Fitting an antibody to a split barrel stress protein

The surface covered by this antibody Fv centred on a short helix and the loop after it, where arginine and lysine sat beside a hydrophobic run of tryptophan and leucines. Neighbouring strands and a second basic patch completed the site. The target was a general stress protein with an FMN-binding split barrel domain.

Target sequence: MHLKEKIATIIQGQRTGVLSTVRNDKPHSAFMMFFHEDFVLYVATDRNSKKITDIKKNSNVHVLLGREGKKLDEDYIEVEGIASIEEDQTLKNKFWTNSLKRWLLGAEDPNYVLIKINPDTIYYIDSAGTTEPEFLRL

Starting antibody: VH: EVKLVESEGGLVQPGSSMKFSCTASGFIFSNYMMAWVRQVPGKGLEWVANISAVAGLTDYLDSLKSRFIISRDNAKNILYLQMSSLKSEDTATYYCARMGFPEDSEYWGQGTTLTVSS VL: DIVMTQSQKFMSTSVGDRVSVTCKASQNIDDNVAWYQQKPGQSPKALIYSASLRESGVPDRFTGSGSGTDFTLTINNVQSEDLAYFCQQSHTTPHTFGGGTKLEIK

Predicted complex (target, then binder):
Amino acid sequence: MHLKEKIATIIQGQRTGVLSTVRNDKPHSAFMMFFHEDFVLYVATDRNSKKITDIKKNSNVHVLLGREGKKLDEDYIEVEGIASIEEDQTLKNKFWTNSLKRWLLGAEDPNYVLIKINPDTIYYIDSAGTTEPEFLRL
Amino acid sequence: EVKLVESEGGLVQPGSSMKFSCTASGFIFSNYMMAWVRQVPGKGLEWVANISAVAGLTDYLDSLKSRFIISRDNAKNILYLQMSSLKSEDTATYYCARMGFPEDSEYWGQGTTLTVSS
Amino acid sequence: DIVMTQSQKFMSTSVGDRVSVTCKASQNIDDNVAWYQQKPGQSPKALIYSASLRESGVPDRFTGSGSGTDFTLTINNVQSEDLAYFCQQSHTTPHTFGGGTKLEIK
Repeated sequence: MHLKEKIATIIQGQRTGVLSTVRNDKPHSAFMMFFHEDFVLYVATDRNSKKITDIKKNSNVHVLLGREGKKLDEDYIEVEGIASIEEDQTLKNKFWTNSLKRWLLGAEDPNYVLIKINPDTIYYIDSAGTTEPEFLRL
Repeated sequence: EVKLVESEGGLVQPGSSMKFSCTASGFIFSNYMMAWVRQVPGKGLEWVANISAVAGLTDYLDSLKSRFIISRDNAKNILYLQMSSLKSEDTATYYCARMGFPEDSEYWGQGTTLTVSS
Repeated sequence: DIVMTQSQKFMSTSVGDRVSVTCKASQNIDDNVAWYQQKPGQSPKALIYSASLRESGVPDRFTGSGSGTDFTLTINNVQSEDLAYFCQQSHTTPHTFGGGTKLEIK
């Protein structure tokens, strides 16, 4: 399978993953629900979250997506990218899901925003534990 | 330190009205969605209502929305629950709760008890 | 409304045991389940969200699992306290709770 297809399989749909940001020169990580268009990743969040504050100060982010599920032997990706805040209502409506109702009232909630993550490099790590992962530079 | 303090509860007659307040401190109140949850003796926990951080969006348990109004005063850091036409089944402990994303823990107040006695 | 069923209202156990508390949803709710702990005379405390993710500060002896309709909270190394555990779904409003499971510690 071509590298782009392997990566696309991992990011397909709505998936829980890890978003890492820089906060006071240290990494901080949280589980987030990820959405996508092509290789661009989106995270639904509250505009007042600490991740938003982090990104406004330093837009460099890292994403871990894959092995959050049921099997530790699954392939995963690491994404190095640049984050920005996306408030387009059409995209917010597109990515709205009832899974967000725990934290947001609806797609029209004034606190609902997206973190847009433009990937620079995507590393593909297979379950065999290779020392030199394949990567896609974008 | 995050604190949520509900106003004093009480004993009221059926058909009465009552308003609970919840005073918030230790966090930026206007940044958070807030909720009321009640614990009904014998029936357990029931979600009552949510209100968005910027007042304007609310959501209610359908059976309560004609009688209960959630509101907030972001300048005073106070969450409210206005209850009208009270019934005996409204007898419960009412909790004020701060909702948040996973990096901010969900926090509940100590609760306040309403008794509606015929 | 989605009904959340905790079929065991009481479970007897001992300090140090491993206990599994179950919760069944009346329809598929994906992983949109939270677990709460309540001590006598206290408000509920959130332990688990999204079926398996621990809230900040929650010890790793609490483990959530399941998806779809069947969910489990596993408690390793049970502590000597009377505690109640509740599941909650957030898939659709109203966000309904299970009836609770009380551990009776011997």

Every structure and effect described here was predicted by a model, and none was tested experimentally. At each step, a script mutated the best design so far, called the incumbent. Antibody residues are labelled VH or VL and numbered sequentially along each chain, rather than by an antibody scheme. Unlabelled residues belong to the target.

The first step was VH Pro102→Phe in CDR-H3, where the proline rested against Trp103. On assessment, the binder was predicted to fall far short of the incumbent. The model could not place it reliably, so its contacts were unknown. Proline restricts the backbone, and losing it may have unsettled the loop.

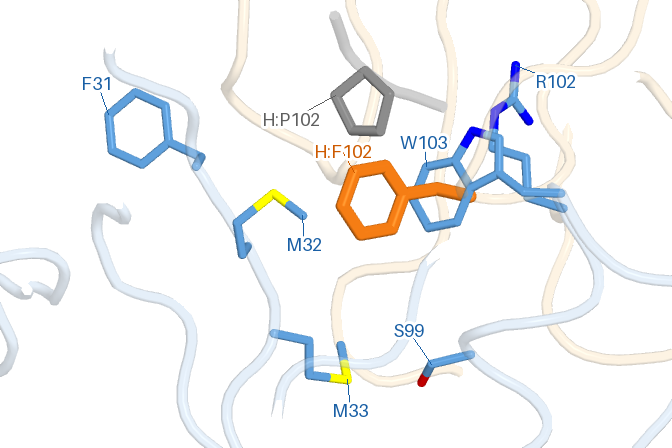
VH Pro102→Phe laid onto the earlier pose near Phe31, Arg102 and Trp103, with the old side chain gray, the new one orange and target residues blue. Dashes in these pictures mark polar contacts in a single prediction; a bond that most other predictions lack is treated as absent in the text.

Step two made VH Gly100→Ala, at a CDR-H3 position whose backbone hydrogen-bonded to Trp103. In this variant, the modelled hold on the target was stronger, and it became the incumbent. The hydrogen bond remained and no new contact explained the gain. Alanine is less flexible than glycine, so it may have steadied the loop while adding little bulk.

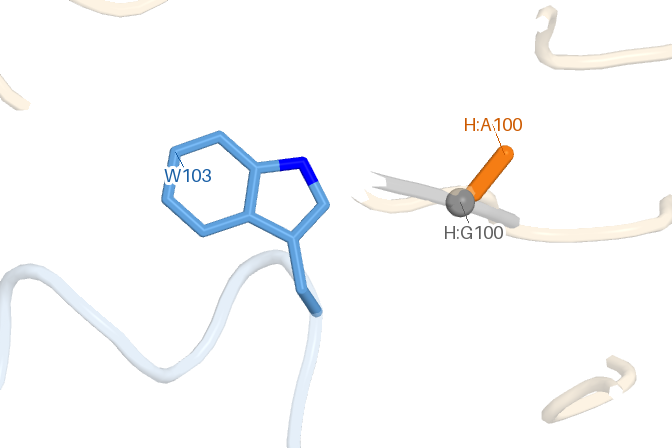
VH Gly100→Ala beside the target's Trp103.

Next came VH Asn31→His in CDR-H1, where the asparagine touched Asn48 and hydrogen-bonded to it. When histidine was introduced, predicted binding improved, and the mutation was kept. The ring lay against Asn48 without that hydrogen bond, suggesting that fit mattered more here than that particular polar link.

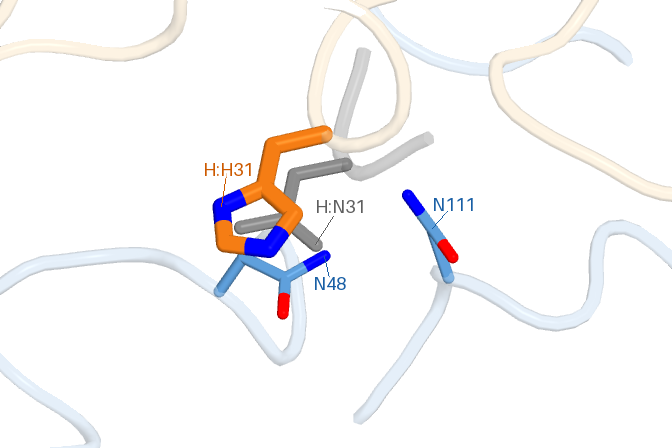
VH Asn31→His with target residues Asn48 and Asn111.

Step four, VH Pro102→Glu, put an acid in place of the proline beside Trp103. With this mutation included, the binder was expected to underperform the incumbent. The glutamate met Ser49 and hydrogen-bonded to the Lys50 backbone, and the pose shifted. Some contacts formed elsewhere, but VH Ala100 lost its bond to Trp103, VH Phe101 left Thr45, and VH Ser52 left Leu105. The new interactions apparently did not repay the rearrangement.

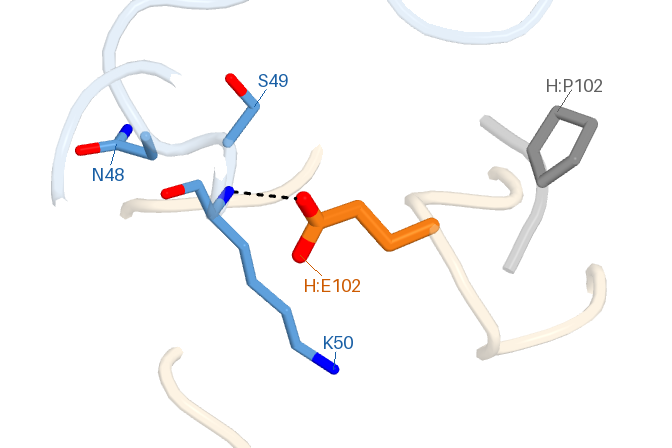
VH Pro102→Glu near Asn48, Ser49 and Lys50, with the old binder laid onto the new pose.

Step five tried VH Phe101→Ser, replacing a CDR-H3 ring nestled among Thr45, Asp46, Trp103 and Leu104. Computed binding deteriorated against the incumbent. Serine only grazed Trp103, and although its neighbours found new contacts, the VH Ala100 hydrogen bond and the salt bridge from VH Glu103 to Arg23 disappeared. The ring probably both filled this space and anchored the surrounding loop.

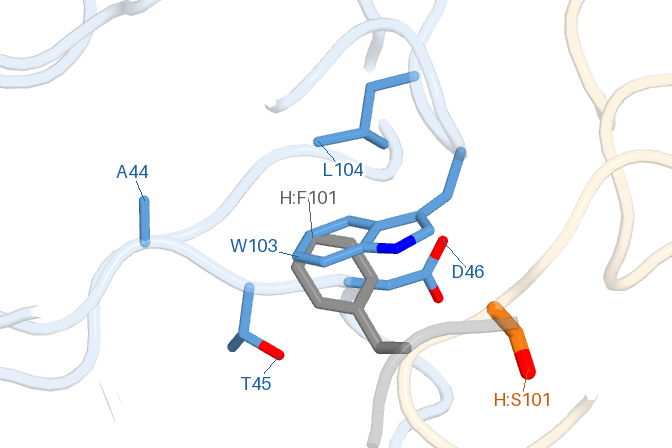
VH Phe101→Ser among Thr45, Asp46, Trp103 and Leu104.

Step six was VH Pro102→Thr, exchanging the proline on Trp103 for a small, branched residue. This variant probably bound less strongly, according to the model. Threonine contacted Met32 instead, and VL His95 lost touch with Lys101. Aromatic, acidic and small polar replacements had now all fallen short, which pointed to proline's own shape and rigidity.

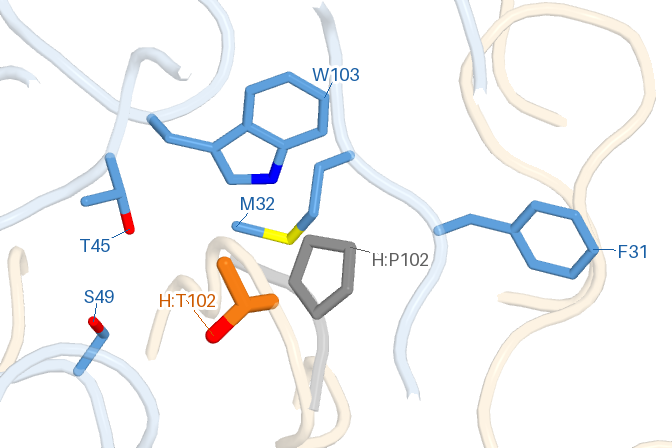
VH Pro102→Thr with Phe31, Met32 and Trp103 of the target.

Step seven paired VH Ala100→Gly with the framework mutation VL Tyr49→Gln. The alanine's backbone bonded to Trp103, while the tyrosine brushed Phe31 and Arg102. Once assessed, the binder trailed the incumbent by a wide predicted margin. Glycine kept the backbone bond, and glutamine formed a hydrogen bond to Arg102. Undoing step two probably contributed, but the cost of removing the tyrosine was not isolated.

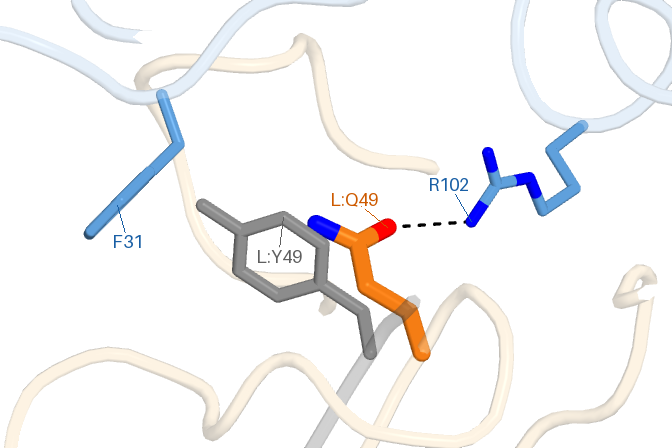
VL Tyr49→Gln near the target's Phe31 and Arg102.

Step eight combined VH Leu57→Ile in CDR-H2 with VH Asp104→Ile in CDR-H3. The leucine lay against Leu105 and Asp109, and the aspartate made slight contact with Lys50. When both mutations were introduced, predicted binding weakened sharply, and no dependable pose emerged. Branching close to the backbone or losing an acid near lysine could have hurt, but there were no contacts to settle the matter.

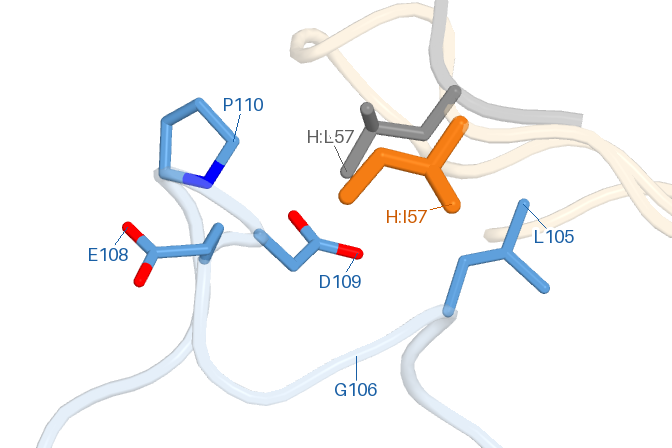
VH Leu57→Ile laid onto the earlier pose near Leu105, Asp109 and Pro110.

Step nine changed CDR-H2 with VH Ala55→Ser and VH Asp59→Gly. The alanine sat against Pro110, and the aspartate just reached Leu105. Carrying this pair, the binder was expected to do far worse than the incumbent. Its placement was uncertain, leaving the cause open. Added polarity beside Pro110 and a looser backbone were both plausible.

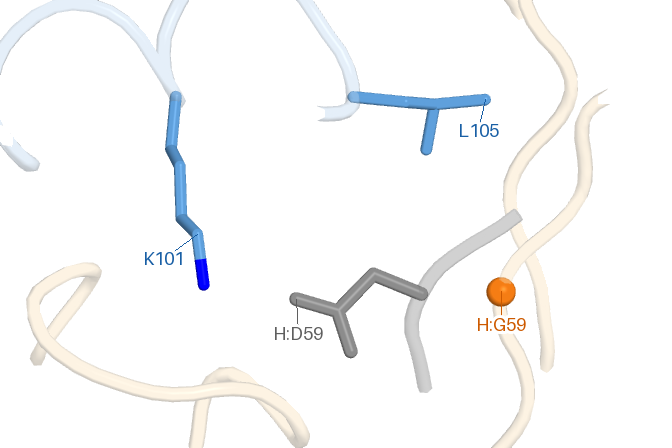
VH Asp59→Gly with target residues Lys101 and Leu105.

Step ten brought together VH Met99→Lys in CDR-H3 and VL His95→Phe in CDR-L3. The methionine skimmed Arg102, and the histidine leaned on Lys101. Modelled binding improved over the incumbent, and both mutations were carried forward. Phenylalanine kept the Lys101 contact, perhaps suiting the hydrocarbon stretch of that side chain. The new lysine sat near the equally positive Arg102, normally an unfavorable arrangement. The contacts did not clearly explain the gain, and neither mutation could be credited alone.

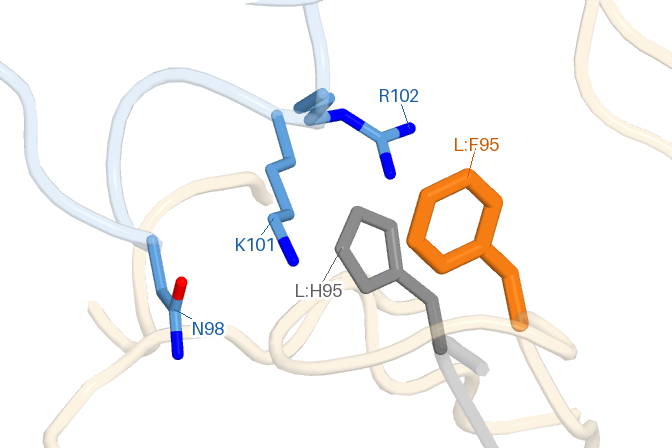
VL His95→Phe beside Asn98, Lys101 and Arg102.

Step eleven made VL Thr92→Asn in CDR-L3, where threonine lightly touched Asn98 and Lys101. The model suggested that this variant bound about as strongly, so the incumbent stayed. Asparagine added a hydrogen bond to Lys101, which may have been worth little more than the bonds to water it replaced.

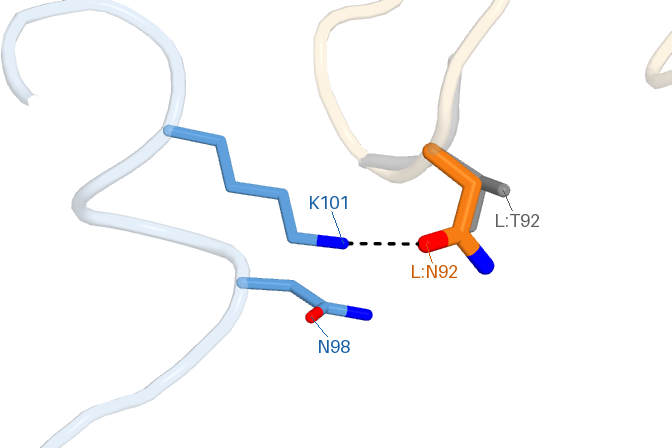
VL Thr92→Asn near the target's Asn98 and Lys101.

Step twelve tested VH Ala100→Tyr, at the residue whose backbone bonded to Trp103. The assessment predicted a binder far behind the incumbent. Tyrosine pressed against Arg102 and Trp103, while VH Phe101 traded Thr45 and Trp103 for Asn48 and Ser49. The large ring seemed to displace its neighbour, outweighing any relief from VH Lys99 no longer lying close to Arg102.

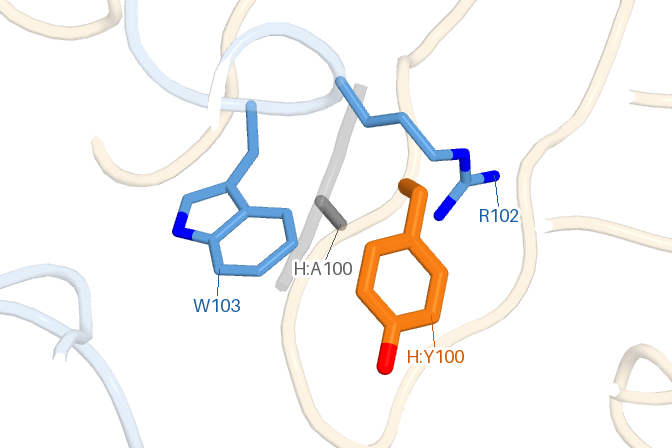
VH Ala100→Tyr with target residues Arg102 and Trp103.

Step thirteen joined VH His31→Ser to VL Leu53→Tyr in CDR-L2. In the incumbent, the histidine touched Asn48 and made a backbone hydrogen bond to Asn111, while the leucine rested on Phe31. In this variant, the computed hold was weaker. Serine preserved the histidine's contacts, and tyrosine kept Phe31 while hydrogen-bonding to Thr16. However, VH Glu103 lost its Arg23 salt bridge and its contact with Ala30. Those indirect losses may have mattered, though either mutation could have caused them.

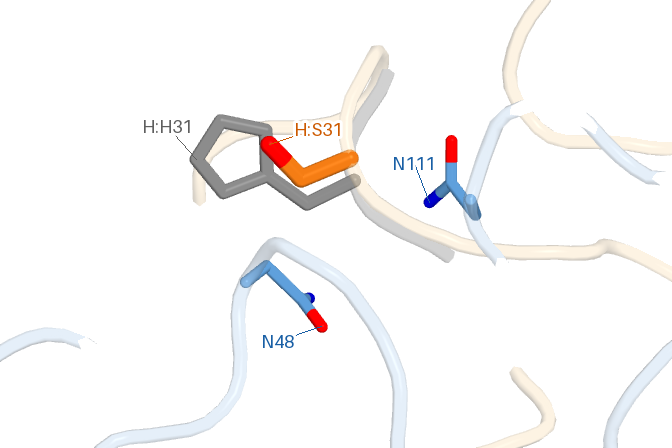
VH His31→Ser beside Asn48 and Asn111.

Step fourteen was VL Asn32→Tyr in CDR-L1, where asparagine sat against Ser99 and hydrogen-bonded to it. When tyrosine was introduced, predicted binding was greatly weakened. The ring touched Ser99 and the target's Met33 but lacked the hydrogen bond. Despite new contacts elsewhere, VL Tyr49 came away from Trp103, and VL His91 lost its packing and backbone bond with Asn98. The extra bulk probably disturbed the seating of VL against the helix.

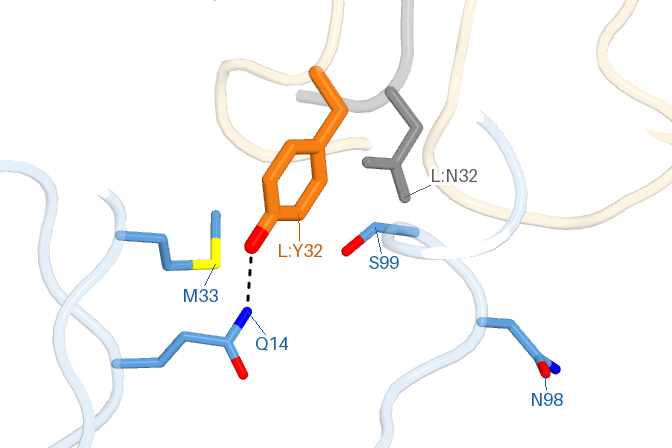
VL Asn32→Tyr among the target's Met33, Asn98 and Ser99.

The best design overall was the incumbent from step ten, carrying VH Asn31→His, VH Met99→Lys, VH Gly100→Ala and VL His95→Phe. It was predicted to bind far better than the starting antibody, with a confidently modelled interface.

Final antibody: VH: EVKLVESEGGLVQPGSSMKFSCTASGFIFSHYMMAWVRQVPGKGLEWVANISAVAGLTDYLDSLKSRFIISRDNAKNILYLQMSSLKSEDTATYYCARKAFPEDSEYWGQGTTLTVSS VL: DIVMTQSQKFMSTSVGDRVSVTCKASQNIDDNVAWYQQKPGQSPKALIYSASLRESGVPDRFTGSGSGTDFTLTINNVQSEDLAYFCQQSHTTPFTFGGGTKLEIK

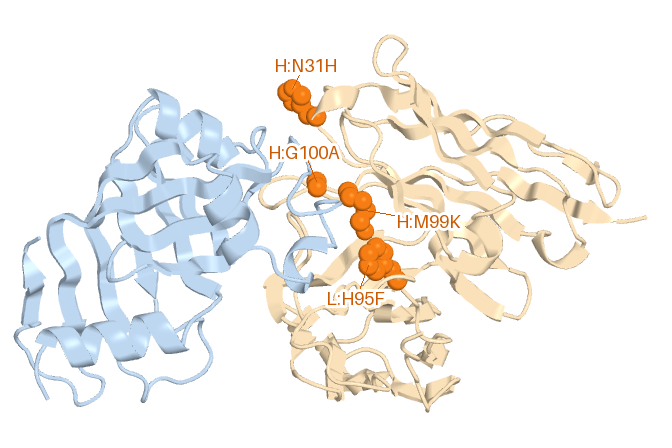
The whole final complex, with the target pale blue, the binder pale orange and side chains that differ from the start as orange spheres.

Taken together, the predictions favored a CDR-H3 fitted closely around Trp103: a small alanine at VH 100, an aromatic phenylalanine at VH 101 and a rigid proline at VH 102. They also preferred histidine at VH 31, and lysine at VH 99 with phenylalanine at VL 95, tested only as a pair. At VL 32, a compact hydrogen-bonding asparagine suited Ser99 better than tyrosine did.

Around that core, the best model used hydrophobic VH Met33, VH Val54, VH Ala55 and VH Leu57 to cover the loop from Trp103 to Pro110. Acids answered the basic residues, with VH Glu103 pairing with Arg23 and Lys51, and VH Glu106 with Arg102, which also hydrogen-bonded to VL Tyr36 and VL Gln88. None of these supporting positions was varied alone. The predictions argued against bulky rings at VH 100 or VL 32, against replacing VH Phe101 or VH Pro102, and against adding a hydrogen bond at the expense of established contacts.